Client: What surface does the binder cover on this ABM domain-containing protein? The target sequence is: MPSASRPAPPYYAAIFTSRRRKQVRGKSDGYDLMSAEMANLVSSQSGFLGSESARRPDGVGITVAFFKDEASILAWRNNPDHSVAQRLGREKFYDEYELTIAKVERSYGWKWEGVEAKAKI

The starting design, a minibinder, is: DELRFDADRQKTRSALRELAFRFLERLSDNGETMSDAADAEFQNTLERLLADIRSSRRSARDIAEAFERDVERFEERYGPLQ

In silico complex, binder last:
């Protein structure tokens, strides 16, 4: 879920869509371990503003990662550890993927206040 | 010197992460030749290594030693890693 801590636009979204490669049943290809480590490393990347991810049972997944500027995206792309993950993504993890870079000009949201708001009466 | 020690510590953690990724690739390459139990156990071993690398609680030397012992135990039970 988007966070109130993200600054007002403009900023950038890196939108990664992919289709996971089928795994041998009962065996791991290491994707979960690599994904967790990349999430750890990107969380300390200068200019990283957060991300959201979801993956369908059929293997189609979307990650949206937000960055302050294009330089931060480039720095993450060129990170040596991320480069290993990118290579393994092509060789082992995905059947296909696409990366789209978008400039975010506007953002807004809504939150249902529910039980918390009623309790303050 | 503390600054030099800290720089050496960061280099060693980076080397350990690279090692973890090489083993992760080997696990992926050899998954069909390992039993499900061996596969799961080595994944747990790699997860512990990566978690230790993230933590500031242990030195890189202590992390490397723990990983070496984990690999030794794995190989005693399941045979040498390929």
């Amino acid at each position: 879920m988007p966070s109130a801590s993200r600054p007002a636009p403009p900023y950038y979204a890196a939108i990664f869509t992919s289709r996971r490669r089928k795994q041998v049943r009962g065996k791991s290809d290491g994707y979960d371990l690599m994904s967790a480590e990349m999430a750890n490393l990107v969380s300390s990347q200068s200019g990283f503003l957060g991300s959201e991810s979801a993956r369908r049972p059929d293997g189609v997944g979307i990650t949206v990662a937000f960055f302050k500027d294009e330089a931060s995206i480039l720095a993450w792309r060129n990170n040596p550890d991320h480069s290993v993950a990118q290579r393994l993504g092509r060789e082992k993890f995905y059947d296909e993927y696409e990366l789209t870079i978008a400039k975010v000009e506007r953002s807004y949201g809504w939150k249902w206040e529910g039980v918390e708001a009623k309790a303050k009466i | 010197d503390e600054l030099r020690f800290d720089a050496d510590r960061q280099k060693t953690r980076s080397a350990l992460r690279e090692l973890a990724f090489r083993f992760l690739e080997r696990l992926s390459d050899n998954g069909e030749t390992m039993s499900d139990a061996a596969d799961a156990e080595f994944q747990n071993t790699l997860e512990r290594l990566l978690a230790d690398i993230r933590s500031s609680r242990r030195s890189a030397r202590d992390i490397a030693e723990a990983f070496e012992r984990d690999v030794e135990r794995f190989e005693e039970r399941y045979g040498p890693l390929q």

Consultant: It covers a loop around target Lys27 and neighbouring helices, where hydrophobic Leu33, Met34 and Val84 lie among charged Glu37, Asp81, Arg87 and Lys92. The binder presents its second and third helices and the loop between them. All structures and outcomes here come from computation, not measurement.

Client: Hypothetically, would the binder swaps E18Q, S28Y and E47A together make binding worse or better?

Consultant: Worse, by prediction. Gln18 gains a hydrogen bond to target Asp81, but Tyr28 loses serine's bond to the target Asp29 backbone, and Ala47 hardly reaches target Leu33. The starting sequence remains the working design.

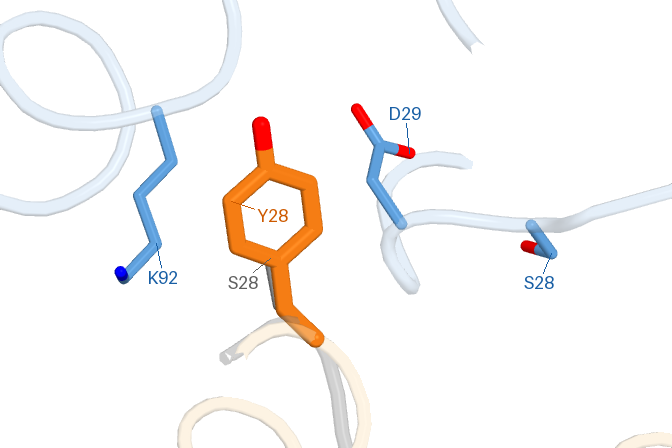
S28Y beside target Ser28, Asp29 and Lys92, with the old side chain gray, the new one orange and target residues blue. Each close-up shows one of several predicted models, with close polar atoms joined by dashes; the description keeps to bonds found in a majority of the models.

Client: Sort E18Q with D39H and D52L into one of three bins: stronger binder, weaker binder or no change.

Consultant: A predicted stronger binder, so this becomes the working design. Neutral Gln18 again bonds to target Asp81, where glutamate made no steady contact and would face a like charge. His39, in the third helix, keeps aspartate's contact with target Lys27 and its bond to the target Ser28 backbone, and adds packing on that serine. Position 52 makes no lasting contact either way. The credit can't be divided.

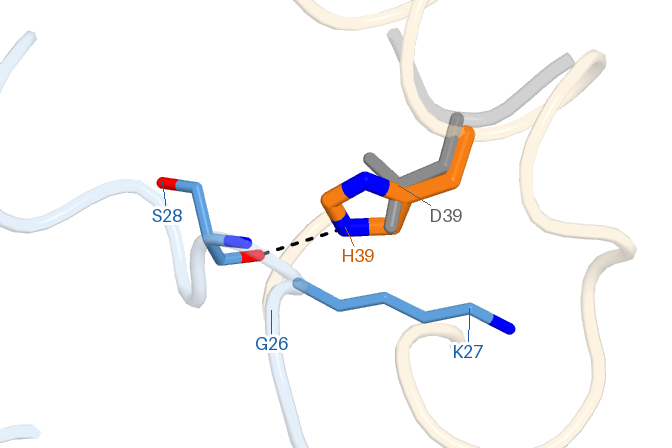
D39H beside target Gly26, Lys27 and Ser28.

Client: Does combining R17Y, D29W and D36Q sacrifice binding strength?

Consultant: Yes, heavily, in the predictions. Binder Arg17, in the second helix, forms salt bridges with target Glu37 and Asp81; uncharged tyrosine manages packing and a hydrogen bond to Glu37. The other swaps remove bridges to target Lys92 and Lys27, and binder Gln18 loses its bond. Stripping so much charge pairing probably explains the drop.

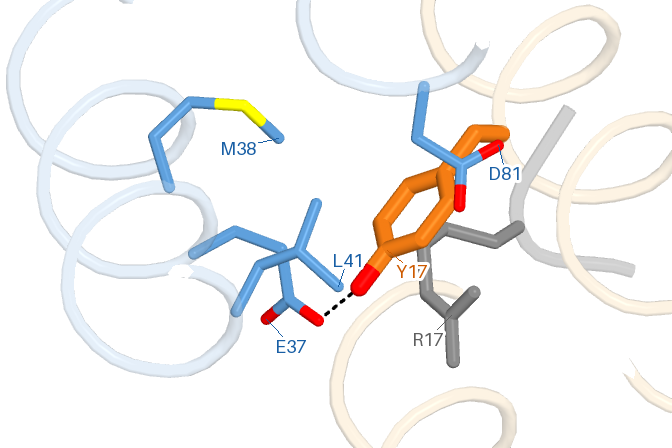
R17Y among target Glu37, Met38, Leu41 and Asp81.

Client: Good or bad for binding: H39T, E47W and R54Y?

Consultant: Very bad, as modelled. The old residues line the third helix, meeting target Lys27 and Ser28, Leu33, and Glu37 and Asn40, respectively. The variant has no reliable placement on the target, so I can't describe new contacts or blame one swap.

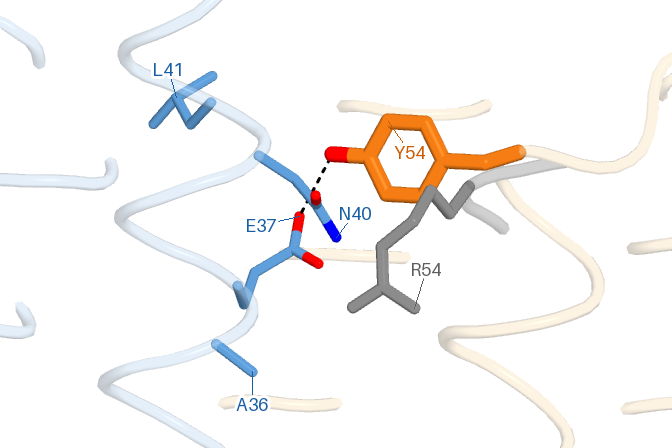
R54Y near target Ala36, Glu37, Asn40 and Leu41.

Client: Would S28Y alone make the working design bind worse or better?

Consultant: Worse, the predictions say. Binder Ser28 nestles against target Asp29 and Lys92. Tyrosine leaves Lys92 and lies along target Ser28, Asp29 and Gly30. Both variants carrying it fall behind, suggesting that this spot suits a small side chain.

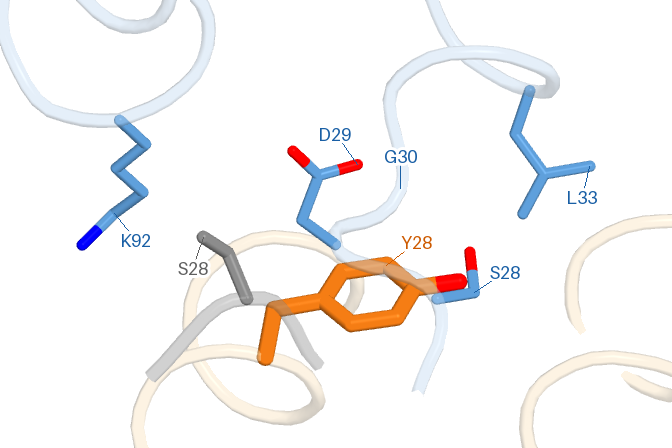
S28Y with target Ser28, Asp29, Gly30, Leu33 and Lys92.

Client: Which bin for E25D plus S35T: stronger, weaker or unchanged?

Consultant: Much weaker, as computed. Binder Glu25 reaches from the second helix to form a salt bridge with target Arg87. The shorter aspartate pairs with target Lys92 instead. Loop position 35 only grazes target Lys27 before and after, so I suspect that reaching Arg87 matters more than charge alone.

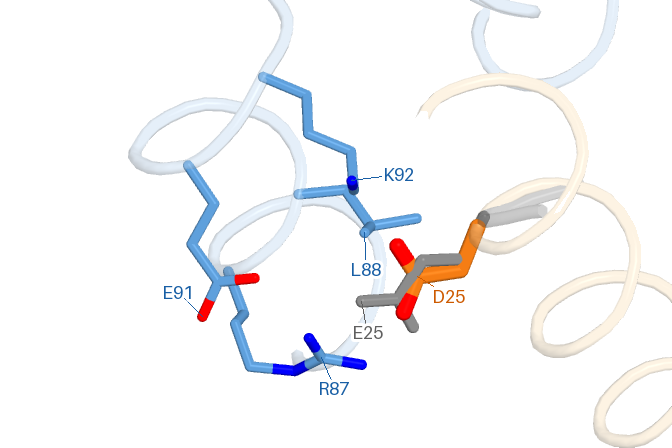
E25D near target Arg87, Leu88, Glu91 and Lys92.

Client: Do L24F and E25Q cost binding strength?

Consultant: Yes, a large predicted loss, with no trustworthy arrangement of the complex. Binder Leu24 normally fits against target Gly30, Leu33 and Met34. A ring might crowd that patch, and neutral glutamine cannot form a salt bridge with target Arg87, but neither explanation is isolated.

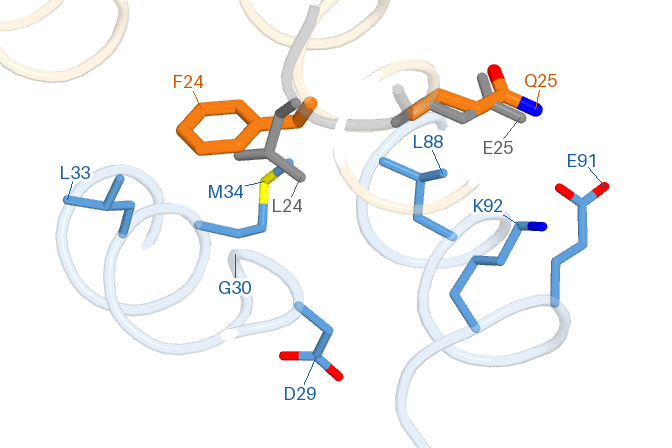
L24F and E25Q with target Asp29, Gly30, Leu33, Met34, Leu88, Glu91 and Lys92.

Client: Is E32D with R54V good or bad for binding?

Consultant: The prediction is very bad. Position 32 merely brushes target Val24 either way. Binder Arg54, however, pairs with target Glu37 and rests on Asn40, and short, uncharged valine scarcely reaches them. Binder Arg17 also slips off target Leu41. The missing salt bridge is the likeliest cause.

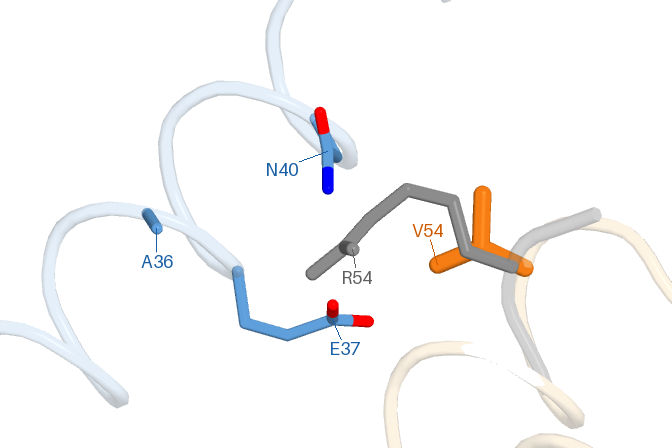
R54V beside target Ala36, Glu37 and Asn40.

Client: Suppose we make Q18H, D29I and M34R. Worse or better?

Consultant: Worse, as modelled. His18 preserves the bond to target Asp81. Arg34, in the binder's loop, still bonds to target Lys27 through its backbone, though it puts a positive charge near that lysine. The clearest loss is binder Asp29's salt bridge to target Lys92, which isoleucine cannot replace.

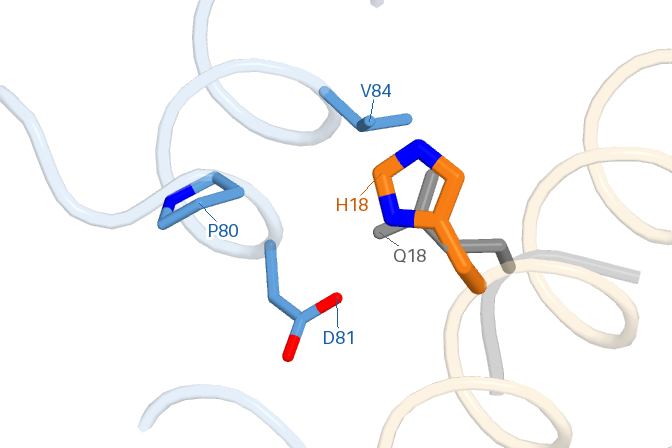
Q18H near target Pro80, Asp81 and Val84.

Client: Where do L24H and H39A land: stronger, weaker or no change?

Consultant: A far weaker predicted binder, with no dependable binding position. Polar histidine replaces the leucine on the target's hydrophobic Leu33 and Met34, while alanine removes the ring lying against target Lys27 and Ser28. Either could be responsible.

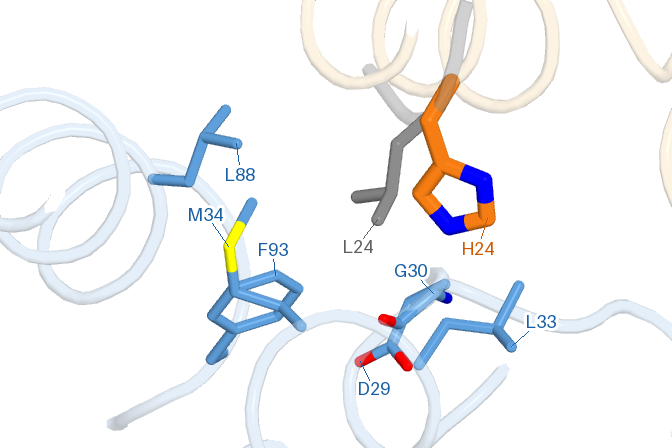
L24H with target Asp29, Gly30, Leu33, Met34, Leu88 and Phe93.

Client: Is strength sacrificed by G31R and F42M?

Consultant: No, predicted strength improves, and both enter the working design. Arg31, late in the second helix, keeps glycine's backbone bond to target Lys27 and adds a side chain against Lys27 and Asp29. Binder Ser28 trades packing on target Lys92 for a bond to the target Asp29 backbone. Position 42 has no steady target contact before or after, so fuller coverage of the loop is the visible explanation, though an internal effect is possible.

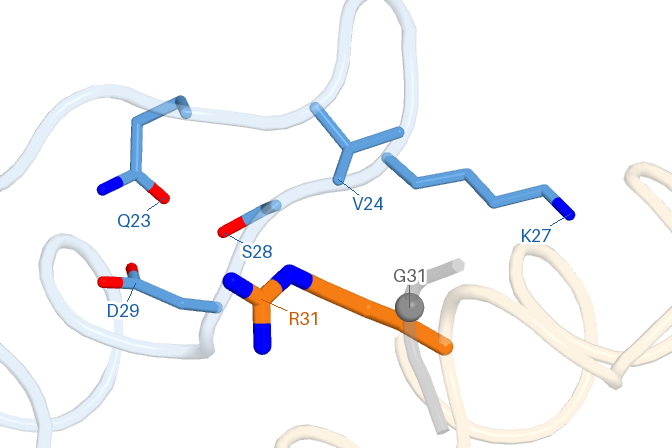
G31R beside target Gln23, Val24, Lys27, Ser28 and Asp29.

Client: Good or bad: L24I, R31Q and D36P?

Consultant: Neither, by prediction, so the working design stays. Ile24 keeps target Gly30 and Met34 and picks up Leu33. Gln31 still covers the loop, adding a bond to the target Val24 backbone. Pro36 rests on target Lys27 in place of aspartate's salt bridge. That bridge seems dispensable here, although gains and losses may cancel.

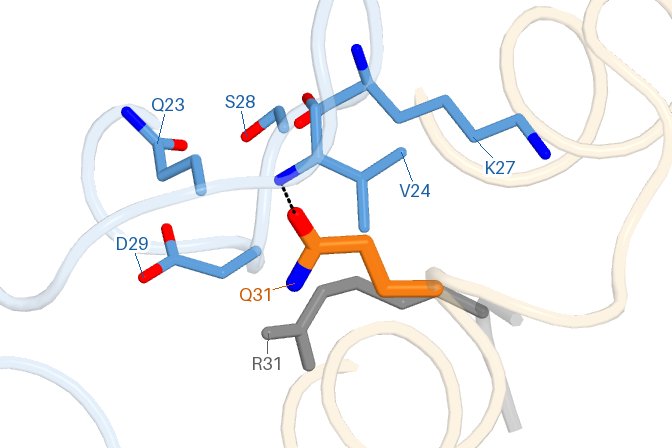
R31Q beside target Gln23, Val24, Lys27, Ser28 and Asp29.

Client: Would H39Y by itself leave binding worse or better?

Consultant: Much worse, as computed. Tyrosine retains the bond to the target Ser28 backbone but loses histidine's packing on Lys27 and Ser28. Binder Ser28 and Glu32 also lose their packing on the target loop. I infer that the larger ring disturbs the fit there.

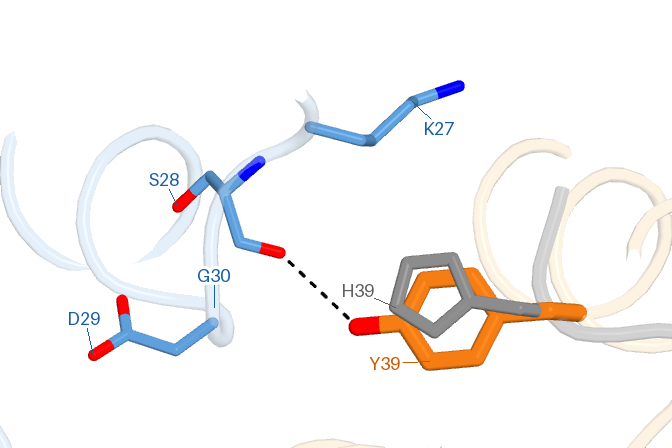
H39Y near target Lys27, Ser28, Asp29 and Gly30.

Client: Sort R17V with R31K: stronger, weaker or the same?

Consultant: Far weaker in the predictions. Val17 still touches target Glu37 and Asp81, but both salt bridges go, along with the contact to Leu41. Lys31 keeps the backbone bond to target Lys27 while losing the packing on it. A new bond from binder Ser14 to target Asp81 doesn't compensate. Both variants lacking Arg17 fall sharply, which points to its charge, though neither changes it alone.

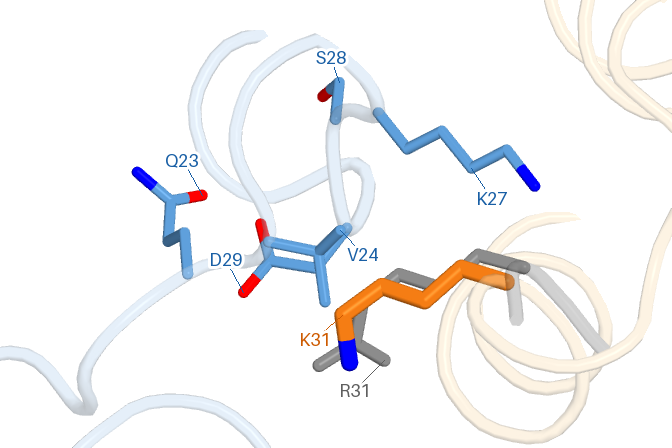
R31K beside target Gln23, Val24, Lys27, Ser28 and Asp29.

Client: Does Q43H give up binding strength?

Consultant: No, strength is predicted to improve, and it joins the working design. By now binder Gln43, in the third helix, only skims target Ser28 and Leu33. Histidine hydrogen-bonds to target Asp32 and packs on Leu33, while binder Arg31 gains contact with target Val24. A polar ring seems well suited to an acid beside a hydrophobic side chain.

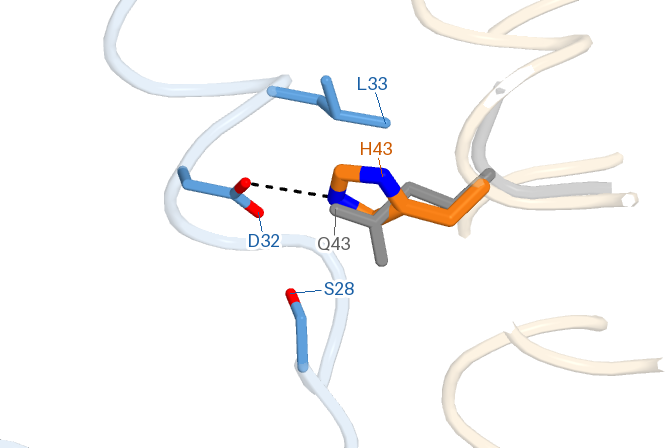
Q43H with target Ser28, Asp32 and Leu33.

Client: Are H39N and H43R together good or bad for binding?

Consultant: Neither, as modelled, so both histidines stay. Asn39 keeps the bond to the target Ser28 backbone and the packing on Lys27. Arg43 forms a salt bridge with target Asp32 and lies on Ser28 and Leu33. The pair apparently does much the same job.

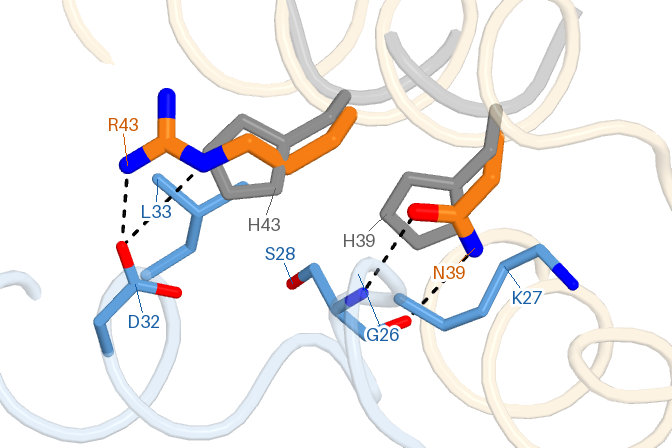
H43R and H39N with target Gly26, Lys27, Ser28, Asp32 and Leu33.

Client: Hypothetically, would Q18L, L24F and M34G make binding worse or better?

Consultant: Far worse, by prediction. Leu18 cannot hydrogen-bond to target Asp81. Phe24 keeps only target Gly30, losing Leu33, Met34 and Phe93, so the bigger side chain covers less. Gly34 loses the backbone bond to target Lys27. Any of these could contribute.

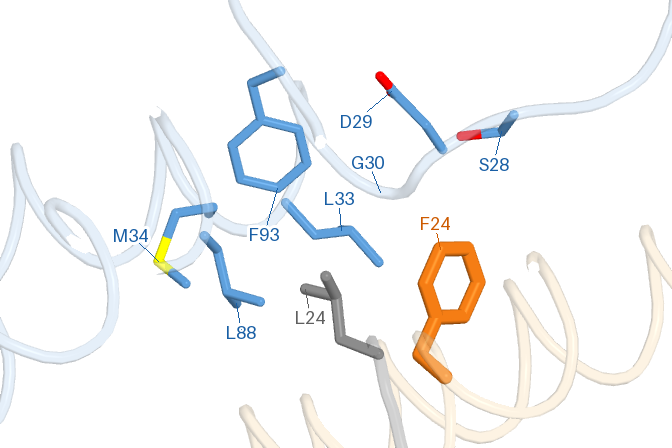
L24F with target Ser28, Asp29, Gly30, Leu33, Met34, Leu88 and Phe93.

Client: Which design comes out best overall?

Consultant: The working design carrying E18Q, G31R, D39H, F42M, Q43H and D52L. Its modelled interface is confident, and its predicted binding is far better than at the start. Its sequence is: DELRFDADRQKTRSALRQLAFRFLERLSDNRETMSDAAHAEMHNTLERLLALIRSSRRSARDIAEAFERDVERFEERYGPLQ

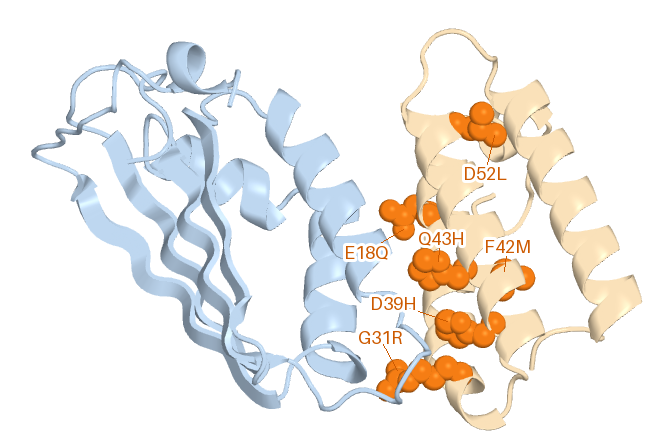
The final complex, with the target pale blue, the binder pale orange and side chains that differ from the start as orange spheres.

Client: So what does this target want from a binder?

Consultant: The predictions favor a hydrophobic centre ringed by matched charges. Binder Phe21, never swapped, lies on target Met34, Met38 and Val84, with leucine or perhaps isoleucine beside it at 24. Binder Arg17 and Arg54 meet target Glu37, and Arg17 also meets Asp81. Binder Glu25 reaches target Arg87, and binder Asp29 pairs with target Lys92.

At the edges, they favor a neutral hydrogen-bond donor at binder position 18 for target Asp81, and histidine or possibly arginine at 43 for target Asp32. Against the target loop, they favor serine at binder position 28, arginine or perhaps glutamine at 31, and histidine or perhaps asparagine at 39.

They argue most directly against tyrosine at 28 or 39. Variants with several swaps also warn against rings at 24, shortening Glu25, and removing the charges at 17, 25, 29 or 54.